The nanobody studied here covers a largely helical surface of a TetR family transcriptional regulator from Amycolatopsis, where charged and polar side chains mingle with hydrophobic ones. Every structure and binding outcome below is computed, with nothing measured in the laboratory.

Target sequence: MPEPVKGLRERKRLETHRALATTAVRLVAERGLDQVTVEDISAAAGVSPRTFFNYFASKEDAVVIAHADTAERTQRTIEKFLATPKEVSTPRAFVDALKEDFAQVDENREEWLGRMKAIQENATLHSRAVAMNHDTIAPMIEAIARRTGVDPKADLYPALVLSTLGGAVNAVLMLWYQHDGRMSALDLLDDAVELLLAGLPEPGGRAR

Starting nanobody: EVQLVESGGGLVQAGGSLRLSCVASGITVETAWLAWYRQPPGNERDWVATIAEAFILYADSVKGRFTVSRDNAKNTLYLQMNSLEPEDTATYYCWDIYNDIWGQGTLVTVSS

Co-folded model of the target and the binder:
């Protein structure tokens, strides 16, 4: 009789990754990056340093990598994006495809506030967070190019859309953090994409 | 009309290797967006790998053991599976993401 052993192993892996990540975020937000070691994180999470290194290359990675299954999440986003009807604009379709994952900012508010605090206070963490998204760039650009029928090596549009939406996500997280996570991050993301689709009009509707 | 036909499944012992094929018609494998999925007995399908013109993406559970490749002359997608484990036992499907067309699947059984 086939047991769902793979499901249990994967669930345990995701649980351990999350425990290490949330512990790292908490300790760094409380003490500062330079005052926290892998040994501190491991002990607080109830694992050995050897186990920590099965999941993360560094303490910095444990703070900035929120999810163990980044490749799977990237694939799922691509699938949702490509399945969105062509009548929906490309920037809206992309934002809509990100919403399931982005909802976790609101759902895990305290963790994300701590993560944002750590990143804002440590330039090395900011740089690392940017680097961790590198492997998502080519798939996302290709998805946009495929949807819009352009050659991404010749047309600016796919890279521009991705970069602009990345900037919008960052702006949303900054404002959300400044308000102690009391605003809806999802609502802010919707507002951001609407402003972009409107061509970033001057506040108060004074576009020339 | 797009069609995808998988083959190459079978029984293999743990630690062994197997190469799956997905022969395509109605699309050009060289530029297509294709994925391998697998469905373990009694479980939901799991994503294995995706290949497109500019990238290949692997699920963490298979990274380093499985390799996706293309033979453009034969319009065929391959999945080379090495270091197989009993947990890799599943029906393997190829999928054209853009056209939403699935193959019929090929069964891989990995014995301990």

Numbering runs sequentially along each chain, without an antibody scheme. Initially, the nanobody's framework meets target residues including Glu72, Gln75 and Glu79, while its CDR loops reach Pro139, Glu142 and Arg146. Each candidate mutates the reference, meaning the best design so far, and is compared with it.

Q: Does F55Y+Y98F bind the target more tightly than the reference does?

A: No, less tightly, by prediction. In the reference, CDR2's Phe55 rests on target Ala138, Pro139 and Glu142, and CDR3's Tyr98 on Arg146. One ring gains a hydroxyl and the other loses one, but without a reliable pose neither can be singled out.

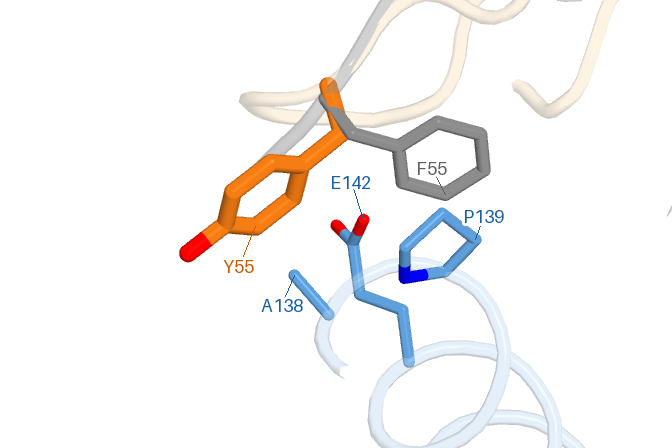
F55Y beside Ala138, Pro139 and Glu142, with the old side chain gray, the new one orange and target residues blue. Throughout, dashed lines are the polar contacts of just the one model drawn; the text follows the consensus of the predictions, so the two can differ.

Q: Is W33L a neutral change for binding?

A: No, it is predicted to be highly beneficial, and it becomes the reference. CDR1's Trp33 touches target Ile78, Leu82, Glu142, Ala143 and Arg146. Leucine keeps only Arg146, while the nanobody's Ala52 gains Glu142. Perhaps removing the bulky indole lets CDR2 settle more comfortably.

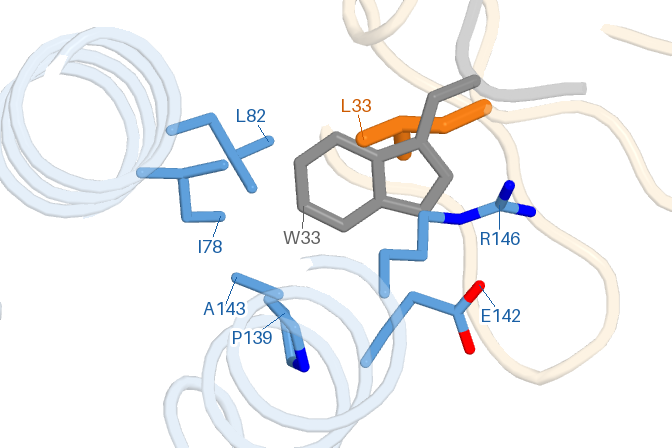
W33L among target Ile78, Leu82, Glu142 and Arg146.

Q: What is the net effect of A54F+L57Y?

A: A large predicted loss. In CDR2, Ala54 grazes target Ala138, and Leu57 lies against Ala71 and Thr74. Two added rings might crowd this surface, but the candidate's placement is too uncertain to tell.

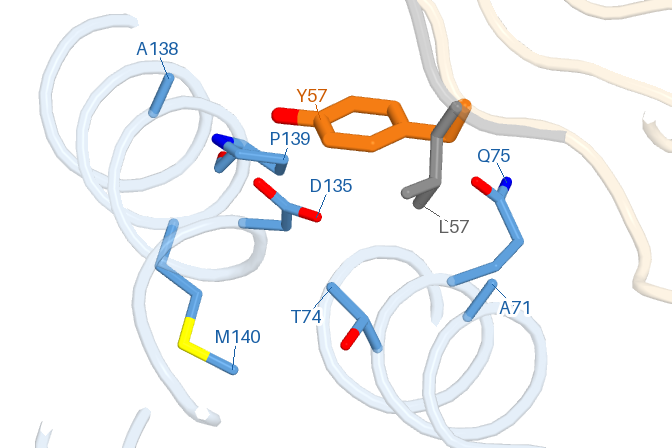
L57Y, overlaid on the reference pose, near target Ala71, Thr74 and Gln75.

Q: Is L33I+T50I better, worse or a tie?

A: Much worse, as modelled, with no dependable pose. Isoleucine branches closer to the backbone than Leu33, which leans on target Arg146, and cannot reproduce the hydrogen bond from CDR2's Thr50 to Gln75. Either could matter.

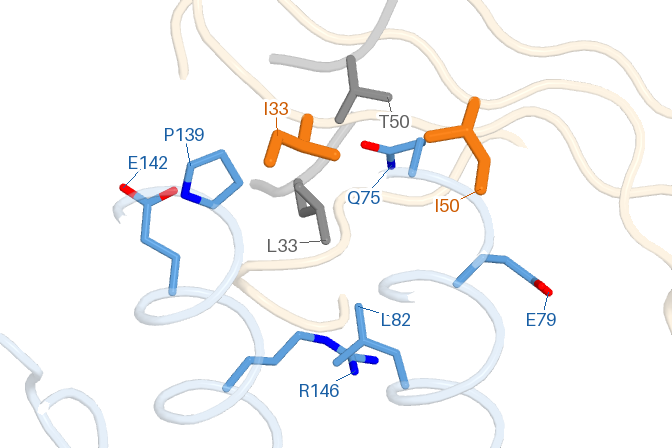
L33I+T50I near target Gln75 and Arg146.

Q: How does T31K+L57M fare?

A: It is predicted to fare better, and both mutations enter the reference. CDR1's Lys31 retains threonine's backbone hydrogen bond to target Arg146. Met57 gives up Ala71, keeps Thr74 and adds Gln75 and Pro139, plausibly because its flexible chain reaches further. The nanobody's Glu85 loses a salt bridge to target Arg9.

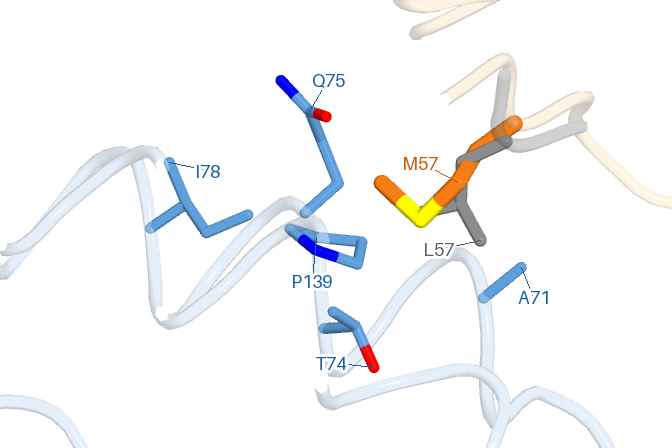
L57M beside target Thr74, Gln75 and Pro139.

Q: Does M57L bind more tightly than the reference?

A: No, it is expected to bind less tightly. Leucine holds target Thr74 but loses Gln75 and Pro139. This lone reversal shows that the predictions prefer methionine here, leaving Lys31's contribution unknown.

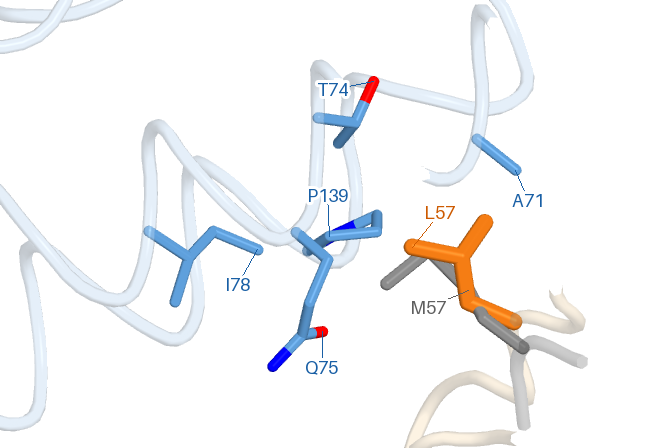
M57L beside target Thr74, Gln75 and Pro139.

Q: Is K31W+A32D neutral?

A: No, it is computed to be strongly detrimental. In CDR1, Asp32 turns alanine's glancing contact with target Arg146 into a salt bridge, and the nanobody's Ala54 gains Glu142. However, Trp31 loses the backbone bond to Arg146 and finds no steady partner. An exposed salt bridge may be poor compensation.

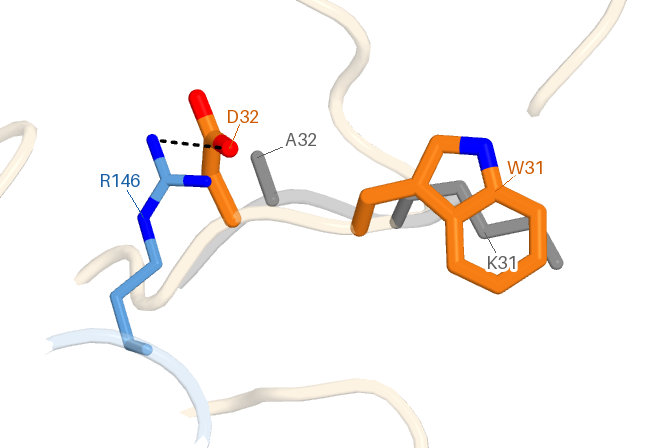
K31W+A32D next to target Arg146.

Q: What net effect does A52I+E53D have?

A: A large loss in predicted binding. In CDR2, Ile52 adds target Pro139 to alanine's Glu142 contact, while the nanobody's Phe55 loses Pro139. Glu53 only brushes target Lys153, whereas Asp53 sits near the like-charged Glu142. Crowding and repulsion may both contribute.

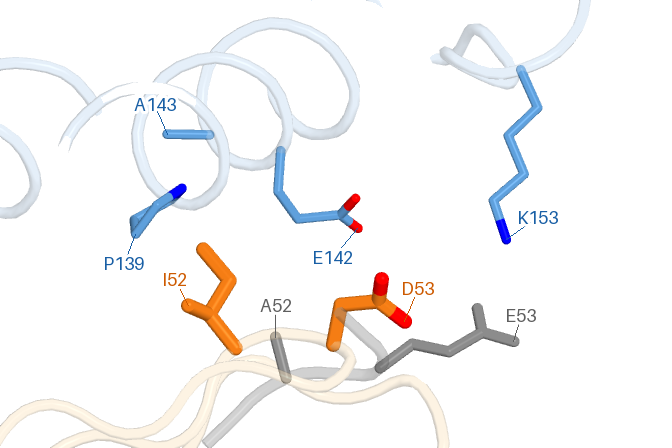
A52I+E53D near target Pro139, Glu142 and Lys153.

Q: Would you tag I97K+Y98F better, worse or tied?

A: Far worse, by prediction, and no convincing pose emerges. In the reference's CDR3, Ile97 skims target Gln75 and Leu82, while Tyr98 hydrogen bonds to Lys86 and rests on Arg146. Adding positive charge near these basic residues while removing a hydroxyl may be unfavorable.

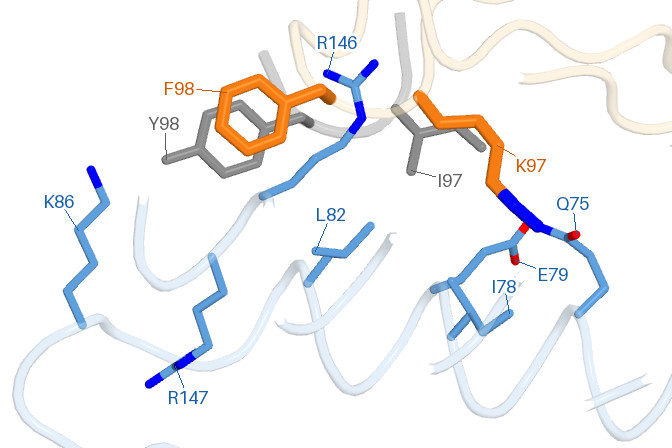
I97K+Y98F near target Leu82, Lys86 and Arg146.

Q: How does A52V+I97L do?

A: Much worse, as computed. Leu97, like isoleucine, only skims the target. Val52 adds target Pro139, but the nanobody's Phe55 loses Glu142 and its Glu53 approaches that same acid. As with Ile52, a larger side chain seems to disturb its CDR2 neighbors, though neither is tested alone.

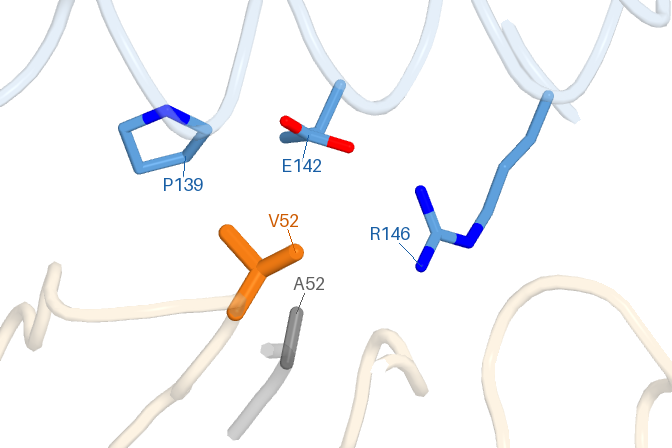
A52V against target Pro139 and Glu142.

Q: Does A32N+Y98F bind more tightly than the reference?

A: No, predicted binding weakens. Asn32, like alanine, scarcely reaches target Arg146. Phe98 stays on Arg146 but loses the hydrogen bond to Lys86, a possible cause. In the framework, Glu85 regains its salt bridge to target Arg9, while Arg38 nears the like-charged target Lys6.

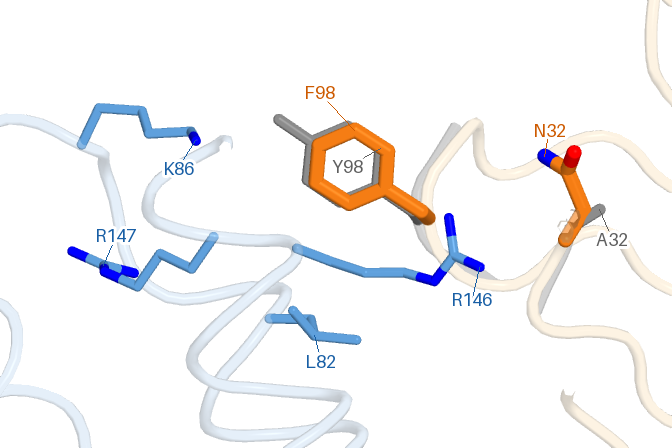
A32N+Y98F near target Lys86 and Arg146.

Q: Is K31S+L33W neutral for binding?

A: No, the modelled effect is sharply detrimental. Ser31 preserves the backbone bond to target Arg146. Trp33 trades Arg146 for Ile78, Leu82, Glu142 and Ala143, and the nanobody's Ala52 loses Glu142. This roughly mirrors W33L, making tryptophan the likelier cause despite its wider contact.

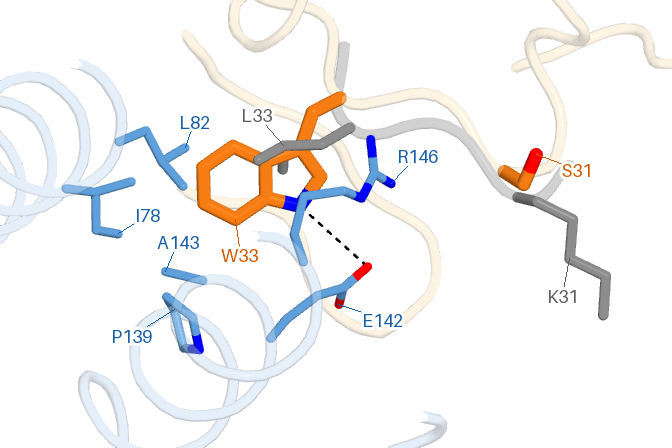
K31S+L33W near target Ile78, Leu82, Glu142 and Arg146.

Q: What is the net effect of A54Y+F55Y?

A: A predicted gain, and both mutations join the reference. Where alanine grazes target Ala138, Tyr54 lies against Glu142, Pro152 and Lys153. It and the nanobody's Glu53 make backbone hydrogen bonds with Glu142, although Glu53 also brings like charge close. Tyr55 keeps phenylalanine's partners, while Ala52 loses Glu142 and Met57 loses Pro139. Tyr54's reach to the target loop probably helps, but the pair is not separated.

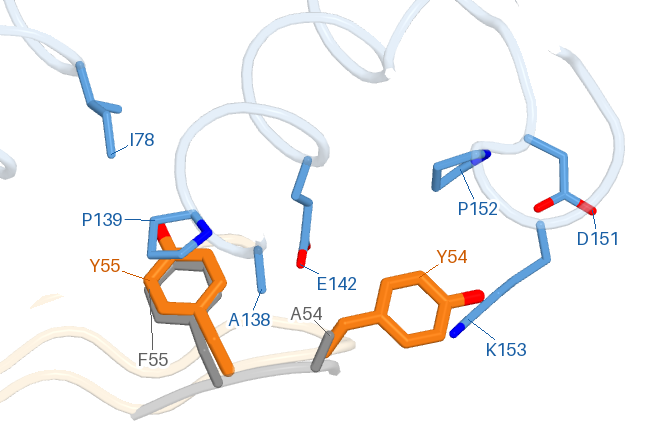
A54Y+F55Y beside target Pro139, Glu142, Pro152 and Lys153.

Q: Is T50Y+Y55I better, worse or a tie?

A: Far worse, by computation, with no trustworthy pose. A bulky ring replaces Thr50, the hydrogen-bond partner of target Gln75, and position 55 loses the ring covering Ala138, Pro139 and Glu142. Either could spoil the fit.

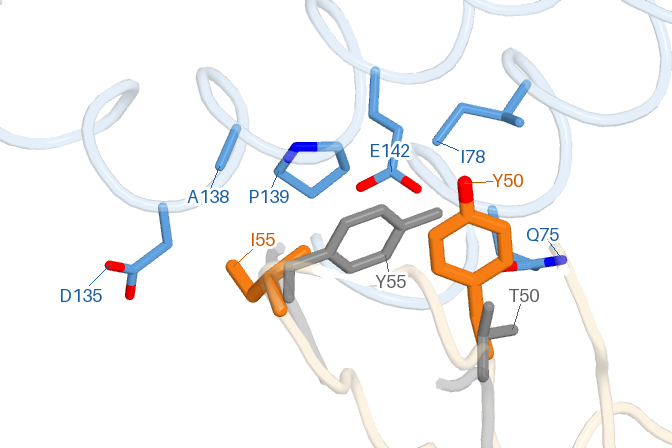
T50Y+Y55I, overlaid on the reference pose, near target Gln75, Pro139 and Glu142.

Q: How does L33F+Y98G fare?

A: It is expected to fare worse. Phe33 keeps target Arg146 and adds Ile78 and Leu82, but Gly98 loses tyrosine's hold on Arg146 and has no lasting contact. The missing ring at 98, added bulk at 33, or both could be responsible.

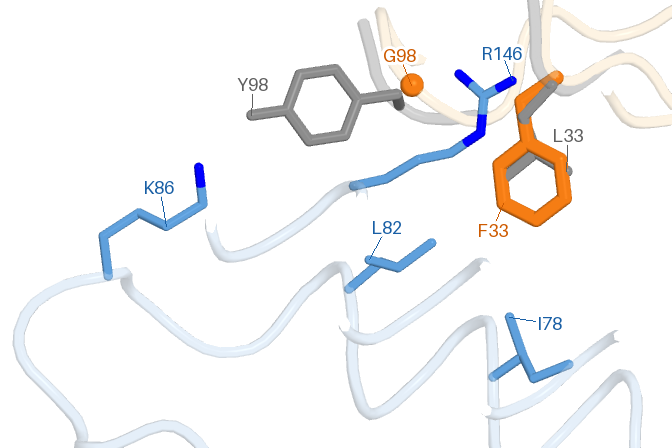
L33F+Y98G near target Ile78, Leu82 and Arg146.

Q: Does M57I bind more tightly than the reference?

A: No, far less tightly in the prediction. Methionine now spans target Ala71, Thr74 and Gln75, whereas isoleucine reaches only Ala71. The nanobody's Glu53 and Tyr54 also lose their backbone bonds to Glu142, suggesting that this shorter, branched side chain shifts CDR2 as a whole.

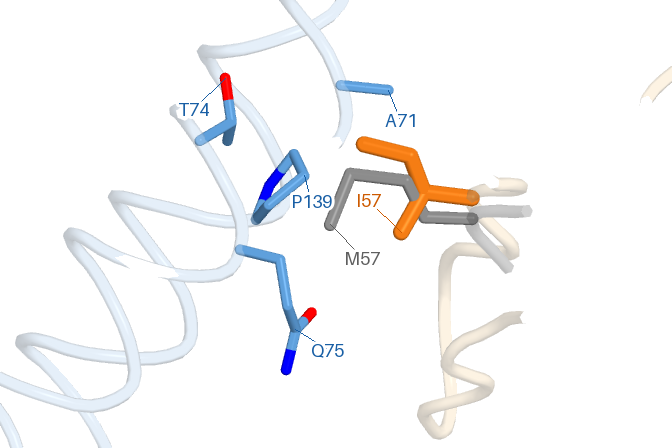
M57I near target Ala71, Thr74 and Gln75.

Q: Is L33Q+Y55M a neutral change?

A: No, it is predicted to be severely detrimental. A polar amide replaces the leucine on target Arg146, and a flexible chain replaces the ring over Pro139. Lacking a credible pose, the candidate offers no contacts to explain the loss.

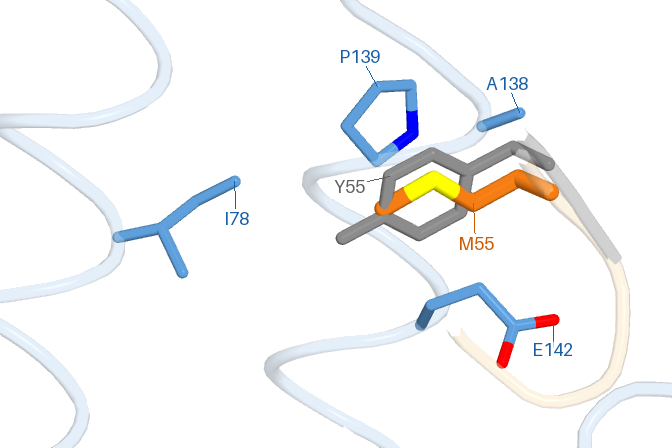
Y55M beside target Ala138, Pro139 and Glu142.

The best design overall carries T31K+W33L+A54Y+F55Y+L57M. It has a confidently modelled interface and is predicted to bind far better than the starting nanobody.

Final nanobody: EVQLVESGGGLVQAGGSLRLSCVASGITVEKALLAWYRQPPGNERDWVATIAEYYIMYADSVKGRFTVSRDNAKNTLYLQMNSLEPEDTATYYCWDIYNDIWGQGTLVTVSS

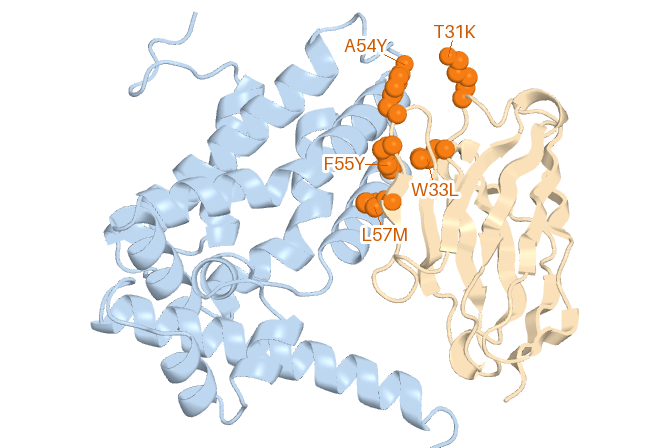
The final complex, with the target pale blue, the nanobody pale orange and mutated side chains as orange spheres.

For this target, the predictions most clearly favor leucine over tryptophan at nanobody position 33, against target Arg146, and flexible methionine over leucine or isoleucine at 57, along Thr74 and Gln75. With less certainty, since these mutations come in pairs, they favor small alanine at 52, tyrosine at 54 reaching Pro152 and Lys153, an aromatic ring at 55 over Pro139, and Thr50 bonding to Gln75. Target Arg146 is also held by Tyr98 and a backbone bond from position 31. The nanobody's Tyr37, Trp47, Asp60 and Trp95 meet the helix bearing Glu72 and Glu79, but are never varied.

The predictions argue against large rings at 33, branched side chains at 52 or 57, and giving up Thr50 or Tyr98. Here, a side chain that touches more of the target is no improvement if it unseats its neighbors.